Mutating a nanobody against a transposase domain

A phenylalanine on a strand of the target lies in the midst of the binding site, where side chains from every CDR loop of the starting nanobody converge on it. The target is the Transposase IS111A/IS1328/IS1533 N-terminal domain-containing protein from Planctomycetia, and the sequence shown may be just one domain of it.

Target sequence: MEFTMSARSDAACFVGIDLHKDTLTACTIAAKGGEITYRKIACVAREKVREFLANLPRPSVVAIETVGFYRWLWTEAELVVDQVLLADARGA

Starting nanobody (VHH): DVQLQESGGGLVQAGGSLRLSCAASGSSSIFLMMGWWRQAPGKEREFVARIIGVGRTNLADSVKGRFTISIDSAENTLALQMNRLKPEDTAVYYCFAFSSGAYWGQGTQVTVSS

Predicted starting complex, target first:
Amino acid sequence: MEFTMSARSDAACFVGIDLHKDTLTACTIAAKGGEITYRKIACVAREKVREFLANLPRPSVVAIETVGFYRWLWTEAELVVDQVLLADARGA
Amino acid sequence: DVQLQESGGGLVQAGGSLRLSCAASGSSSIFLMMGWWRQAPGKEREFVARIIGVGRTNLADSVKGRFTISIDSAENTLALQMNRLKPEDTAVYYCFAFSSGAYWGQGTQVTVSS
């Protein structure tokens, strides 16, 4: 496994999104904080997903697993967050 | 999913040095942040050091000037160089990686005797 540090250097907030068929889990950490928070959102609740993403501290970086039907989430995130990265889910 | 394995812990006398290493395996190749946290007996887990990108690192005030965090490209590992160790550095040290989620290693014990 290669260690690839891909986030923009001025990021204030990081979110990793673990996407499943019916739900997603957003894991959030601030660049200077140590607290990790989790939020589970139903994938059909698009307005709640958009609200979560739009309210992130900026500059925000979101990583999305490229498993399943991730393209809708990728599209939503690109509209509102400062950097979106696609994480390869090899080994899953 | 990412699996993290720490190594390099052990017993050392005060003033000594240790180098911790963390190897990652599993499905993700993108990391937004990597770092080290530690937990002493009876205490909450506390931040030690993190690396976010090339040239962007943060260290806890209690370890600044003594610890250095880096990515070892030859070994393809996250490293924590710990110098001038003190008894209060005694803890279980956990490797941390953040990508599509937060991933923790199982921890490695560091014991600093006076």

Residues are numbered sequentially along each chain, not by an antibody scheme. All structures and outcomes here are computed predictions, with no measured affinity behind them.

The phenylalanine is target Phe14, and the binder meets it with Leu32, Met33, Ile52 and Phe98. Elsewhere, CDR1 runs along the target's N-terminal segment, CDR2 arginines hydrogen-bond to the backbone of target loops, and CDR3 pairs its backbone with target Ile17. Each trial mutates the binder and is compared with the working design, the best one so far.

Trial 1, Ser27Thr, scores about level with the working design. In CDR1, Ser27 lies against target Ala89, Arg90 and Gly91 and hydrogen-bonds to the Arg90 backbone. Threonine retains only the packing on Arg90. Since losing the rest costs so little, these contacts at the target's C-terminal end probably carry little weight. Serine stays.

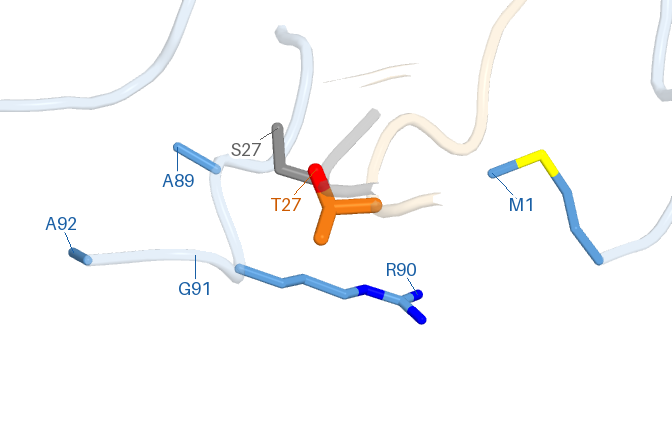
Ser27Thr near target Ala89, Arg90 and Gly91, with the old side chain in gray, the new one in orange and target residues in blue. These views use one predicted model apiece and draw its polar contacts as dashes; the description keeps to bonds found in a majority of the models.

Trial 2 makes Ser99Gln, and predicted affinity decreases. This CDR3 serine only grazes target Val15, Gly16 and Ala63, and the longer glutamine gains no firmer hold. Meanwhile, binder Ser27 loses its packing and a hydrogen bond with target Arg90, and binder Phe31 leaves target Met1. The cost may be indirect, as the local contacts do not explain it. The mutation is dropped.

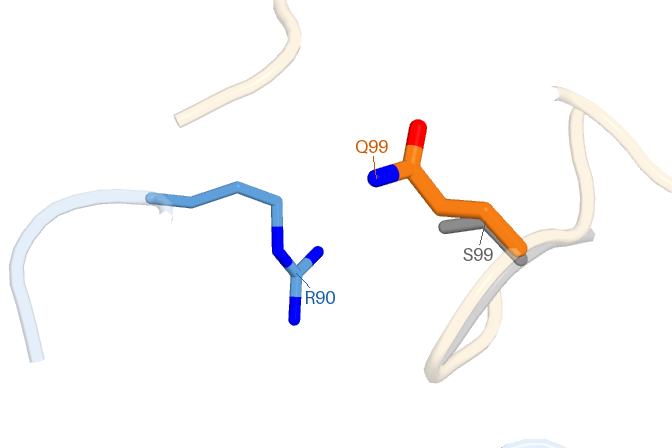
Ser99Gln, shown with target Arg90.

Trial 3, Ile30Ser, scores above the working design. In CDR1, the isoleucine packs against target Leu85 and Ala87, whereas serine hydrogen-bonds to target Thr4. The pose shifts: binder Leu32 trades target Ala63 for Met5, and framework Trp37 gains a hydrogen bond to the backbone of target Gly34 and packing on Ile36. A small polar side chain seems to let the binder settle more comfortably, even at the price of hydrophobic contact. Ser30 is carried forward.

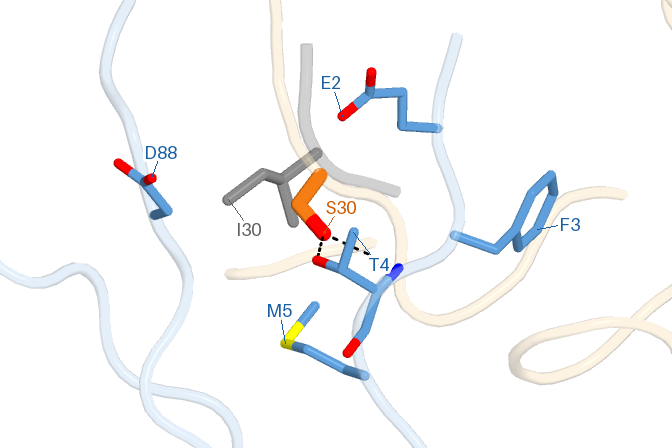
Ile30Ser near target Phe3, Thr4 and Met5, with the old binder laid onto the new pose.

Trial 4, Ala102Val, is computed to be strongly unfavorable. The methyl group of this CDR3 alanine rests on target Cys27, and with valine no reliable pose emerges. Valine branches right beside the backbone, which may crowd the contact or strain the loop, though there is no dependable structure to check. Alanine is retained.

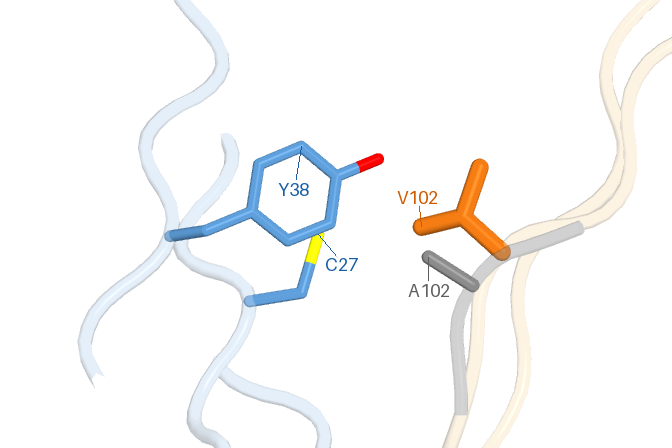
Ala102Val beside target Cys27 and Tyr38.

In trial 5, Met34Val leaves predicted affinity essentially unchanged. This CDR1 methionine touches target Met1 and Phe3, and valine touches Phe3 and Met5 instead. Binder Val2 picks up target Met1, while a few contacts elsewhere lapse. The exchange looks even, with one hydrophobic side chain standing in for another against the target's N-terminal segment. The working design keeps methionine.

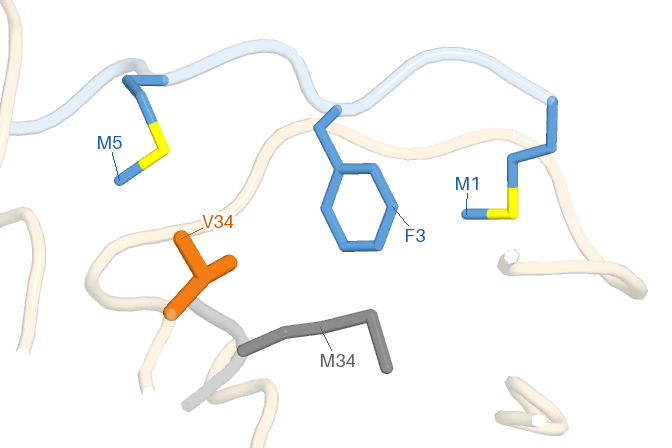
Met34Val among target Met1, Phe3 and Met5.

Trial 6, Leu32Tyr, scores far below the working design. Leu32 of CDR1 sits in a nonpolar cluster formed by target Met5, Ala7, Phe14 and Leu85. With tyrosine, the complex cannot be placed with confidence. A rigid ring tipped with a hydroxyl is plausibly too large or too polar for this spot, and leucine stays.

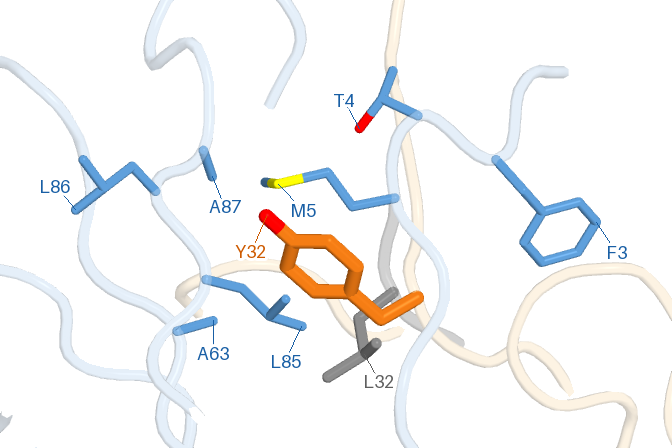
Leu32Tyr near target Met5, Ala63 and Leu85.

Trial 7 makes Leu32Lys, and predicted affinity decreases sharply. Leucine's packing against target Phe14 and its neighbors gives way to an uncertain pose. Lysine is flexible and has a hydrocarbon stem, but it ends in a charge for which these target side chains offer no partner. It is not adopted.

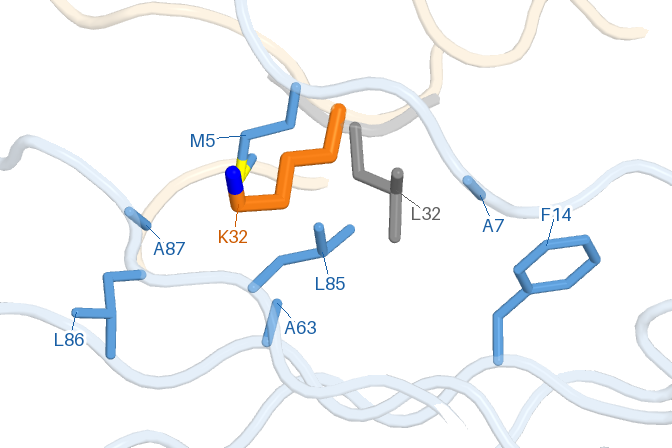
Leu32Lys near target Met5, Phe14 and Leu85, with the variant laid onto the earlier design's pose.

Trial 8, Ser100Tyr, is computed to be unfavorable. In CDR3, Ser100 forms backbone-to-backbone hydrogen bonds with target Ile17 and Asp18 and packs on Ile64 and Glu65. Tyrosine reaches target Gly16, Glu65 and Ala87, but the backbone pairing disappears. Making room for the ring probably pulls the loop off the target strand, and the new packing does not compensate. Ser100 remains.

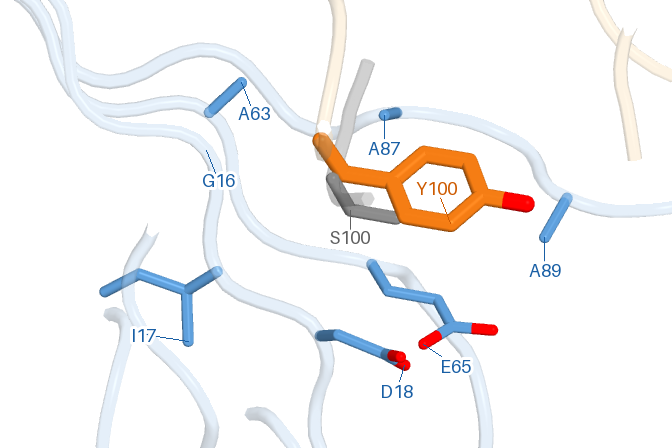
Ser100Tyr near target Ile17, Asp18, Glu65 and Ala87.

Trial 9, Phe98Tyr, scores well below the working design, a large setback. This CDR3 phenylalanine covers target Phe14, Val15, Gly16, Cys27 and Ile29. Tyrosine adds only a hydroxyl, yet no trustworthy pose results. The likely reading is that this nonpolar strand surface has neither room nor a hydrogen-bond partner for the extra group. The mutation is set aside.

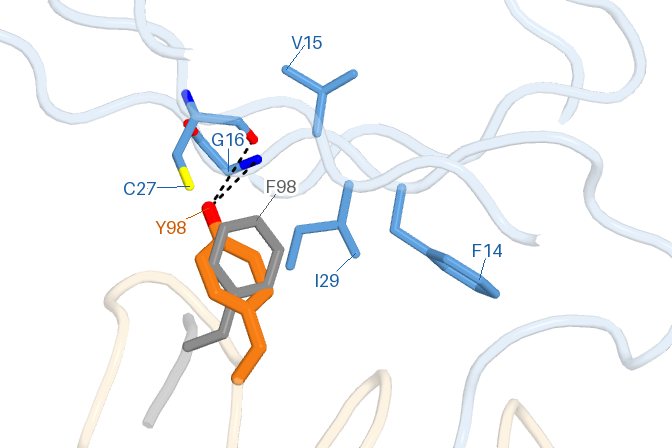
Phe98Tyr against target Phe14, Gly16, Cys27 and Ile29.

With Ser27Asp in trial 10, predicted affinity decreases. In the working design, Ser27 now touches only target Gly91. Aspartate keeps that contact and adds a hydrogen bond to the Gly91 backbone, but binder Leu32 loses target Met5 and the CDR2 contacts rearrange. The new bond may not repay the cost of drawing a charge out of water, and no salt bridge forms with nearby target Arg90. Serine stays.

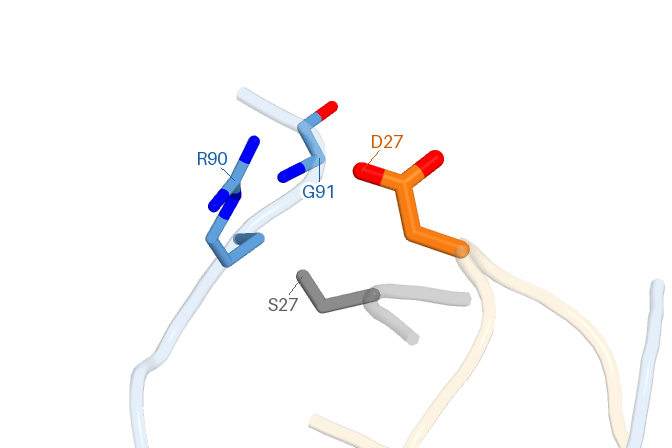
Ser27Asp beside target Arg90 and Gly91, with the old binder laid onto the new pose.

Trial 11, Leu32Asp, is computed to be highly unfavorable. Leucine nestles among target Met5, Ala7, Phe14 and Leu85, while the aspartate variant finds no convincing placement. Aspartate branches much as leucine does, but burying a carboxylate among nonpolar groups is costly. A negative charge appears no more welcome than a positive one, and leucine is kept.

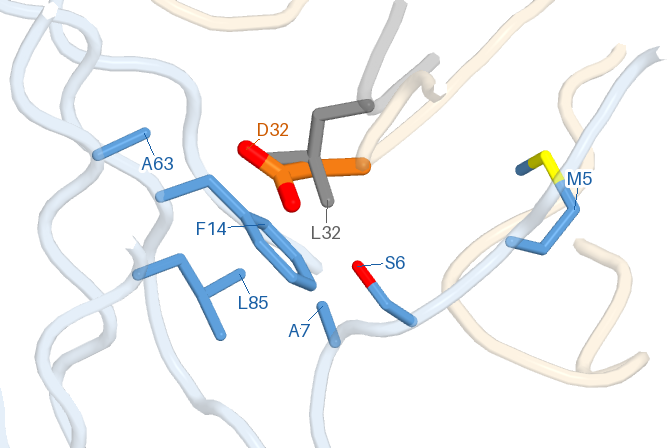
Leu32Asp near target Met5, Ala7, Phe14 and Leu85.

Trial 12, Leu32Asn, scores far below the working design. Again a well-defined fit in the cluster around target Phe14 is replaced by a doubtful pose. Asparagine is neutral and near leucine in size, so charge and bulk cannot be the whole story. Every replacement tried here brings a polar group, which suggests that the position needs a wholly nonpolar side chain. Leu32 stays.

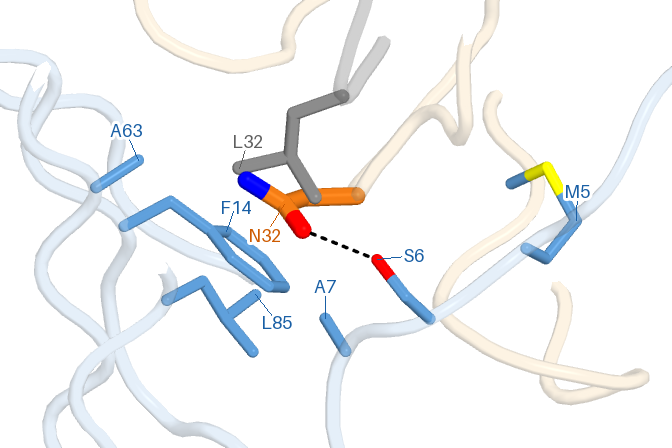
Leu32Asn near target Met5, Ala7, Phe14 and Leu85.

Trial 13 makes Val54Ile, which is computed to be unfavorable. The CDR2 valine packs on target Phe3, but isoleucine, despite its extra carbon, merely brushes Met5. Across the interface, binder Ser100 loses target Ile64, Ala102 loses Cys27, and Trp104 loses a hydrogen bond to Tyr38. The larger side chain may nudge the binder enough to loosen CDR3. Valine is retained.

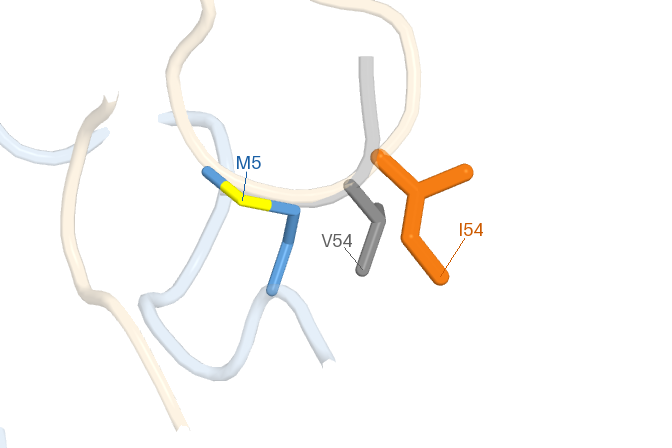
Val54Ile near target Met5, with the old binder laid onto the new pose.

In trial 14, Ser100Phe, predicted affinity decreases steeply. Phenylalanine packs on target Glu65, Ala87 and Ala89 and keeps serine's backbone pairing with Ile17, but gives up the bond to Asp18 and the contact with Ile64. Tyrosine loses these too, so a small residue seems to suit this close approach to the strand. The contacts do not reveal why phenylalanine fares worse than tyrosine. Serine remains.

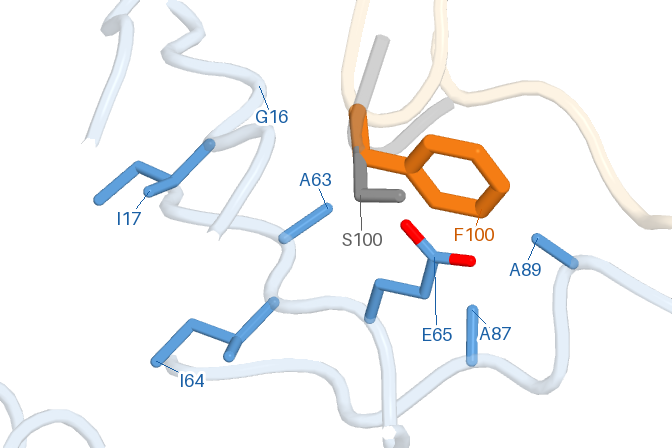
Ser100Phe near target Ile17, Ile64, Glu65 and Ala87.

Trial 15, Ala102Leu, scores below the working design. Leucine preserves alanine's contact with target Cys27 and adds Ile36, but framework Trp37 and Phe47 lose their hold on target Gly34. The added bulk may prop the binder away from that loop. Leucine is larger than valine yet does less harm, so shape probably matters here as well as size. Alanine stays.

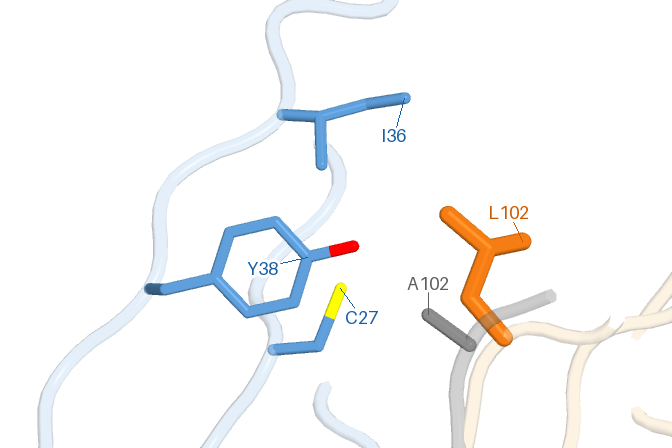
Ala102Leu among target Cys27, Ile36 and Tyr38.

Trial 16, Met34Ala, is computed to be unfavorable. Methionine touches target Met1 and Phe3, and alanine keeps only Phe3. The pose shifts, with binder Cys22 and Ala24 closing on target Phe3, while Leu32 loses target Met5 and Ser100 loses its backbone bond to target Asp18. Since valine is tolerated, the position seems to need more hydrophobic volume than one methyl group provides. The mutation is dropped.

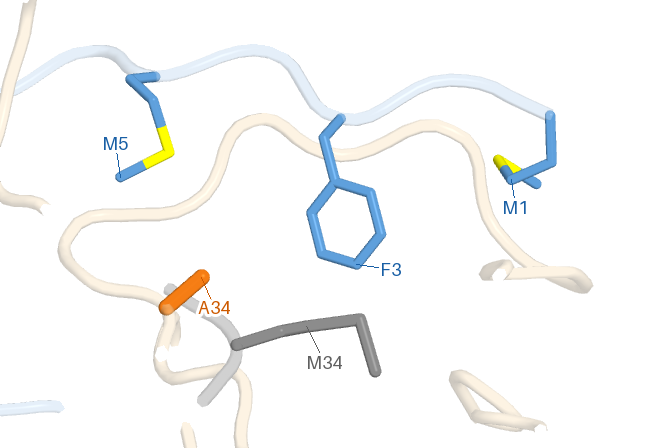
Met34Ala near target Met1, Phe3 and Met5.

Trial 17 makes Gly101Arg, and predicted affinity increases. This CDR3 glycine has no lasting contact with the target, whereas arginine lies against target Asp18 and forms a salt bridge with it. Binder Arg50 also gains a hydrogen bond to the backbone of target Gly33, although Ala102 lets go of target Cys27 and Trp104 of Tyr38. The gain probably comes from giving an acidic residue a positive partner at a previously idle position. Arg101 joins the working design.

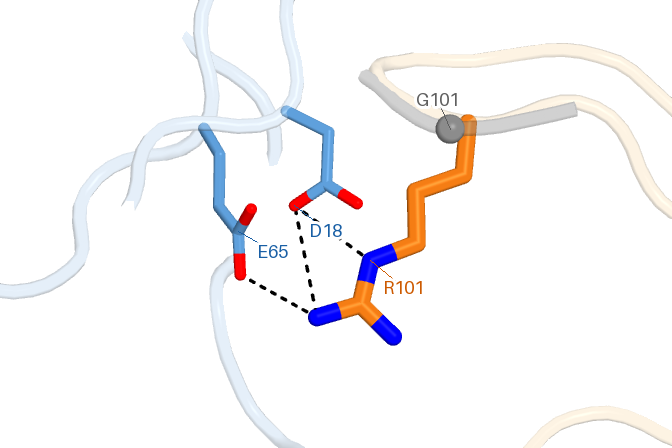
Gly101Arg beside target Asp18 and Glu65.

Trial 18, Phe98Leu, scores far above the working design. Phenylalanine spreads over target Phe14, Val15, Gly16, Cys27 and Ile29, while leucine packs only on Phe14 and Cys27. Yet CDR1 gains backbone hydrogen bonds, from binder Ser29 to target Thr4 and from binder Phe31 to target Ser6. Together with the tyrosine result, this suggests that an aromatic ring is a tight fit and that a smaller nonpolar group lets the rest of the interface close up. Leu98 is carried forward.

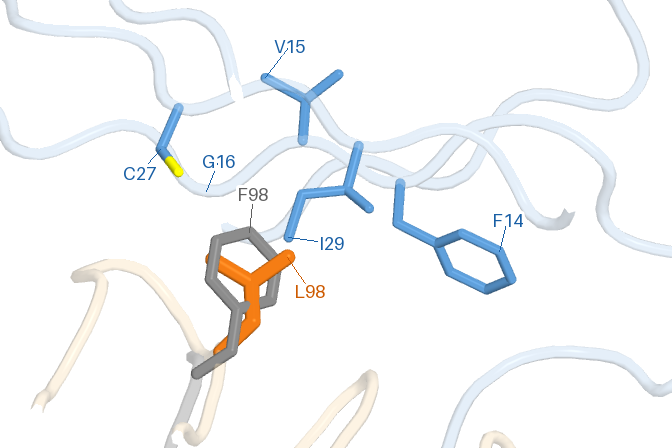
Phe98Leu against target Phe14, Gly16, Cys27 and Ile29.

The best design overall carries Ile30Ser + Phe98Leu + Gly101Arg and scores far above the starting nanobody, with a confidently predicted interface. In this model, binder Ser30 hydrogen-bonds to target Ser6, and binder Arg101 forms salt bridges with both Asp18 and Glu65 of the target.

Final design: DVQLQESGGGLVQAGGSLRLSCAASGSSSSFLMMGWWRQAPGKEREFVARIIGVGRTNLADSVKGRFTISIDSAENTLALQMNRLKPEDTAVYYCFALSSRAYWGQGTQVTVSS

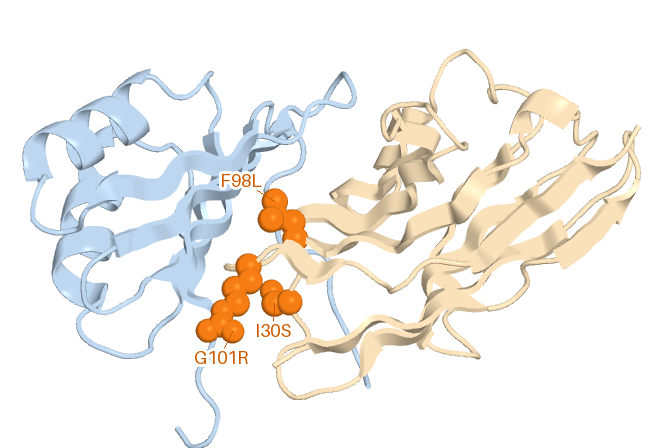
The whole final complex, with the target in pale blue, the binder in pale orange and the side chains that differ from the start as orange spheres.

For this target, the predictions favor nonpolar side chains of moderate size around Phe14. Leucine suits binder positions 32 and 98, supported by the untested binder residues Met33 and Ile52. Against target Phe3 and Met5, binder position 34 does about equally well with methionine or valine, and position 54 prefers valine to isoleucine.

Around this core, the predictions favor small residues where the chains come close: serine at binder position 30, where CDR1 pairs with target Thr4 and Ser6; serine at 100, where CDR3 pairs with target Ile17 and Asp18; and alanine at 102, beside target Cys27. A positive charge is favored at binder position 101, facing the acidic target residues Asp18 and Glu65.

The predictions argue against polar or charged groups at binder position 32, aromatic rings at 98 and 100, added bulk at 99 and 102, alanine at 34 and aspartate at 27. Extra contact at a mutated residue is a poor guide on its own, because the predictions tend to favor side chains that leave the backbone pairing and the rest of the interface well seated.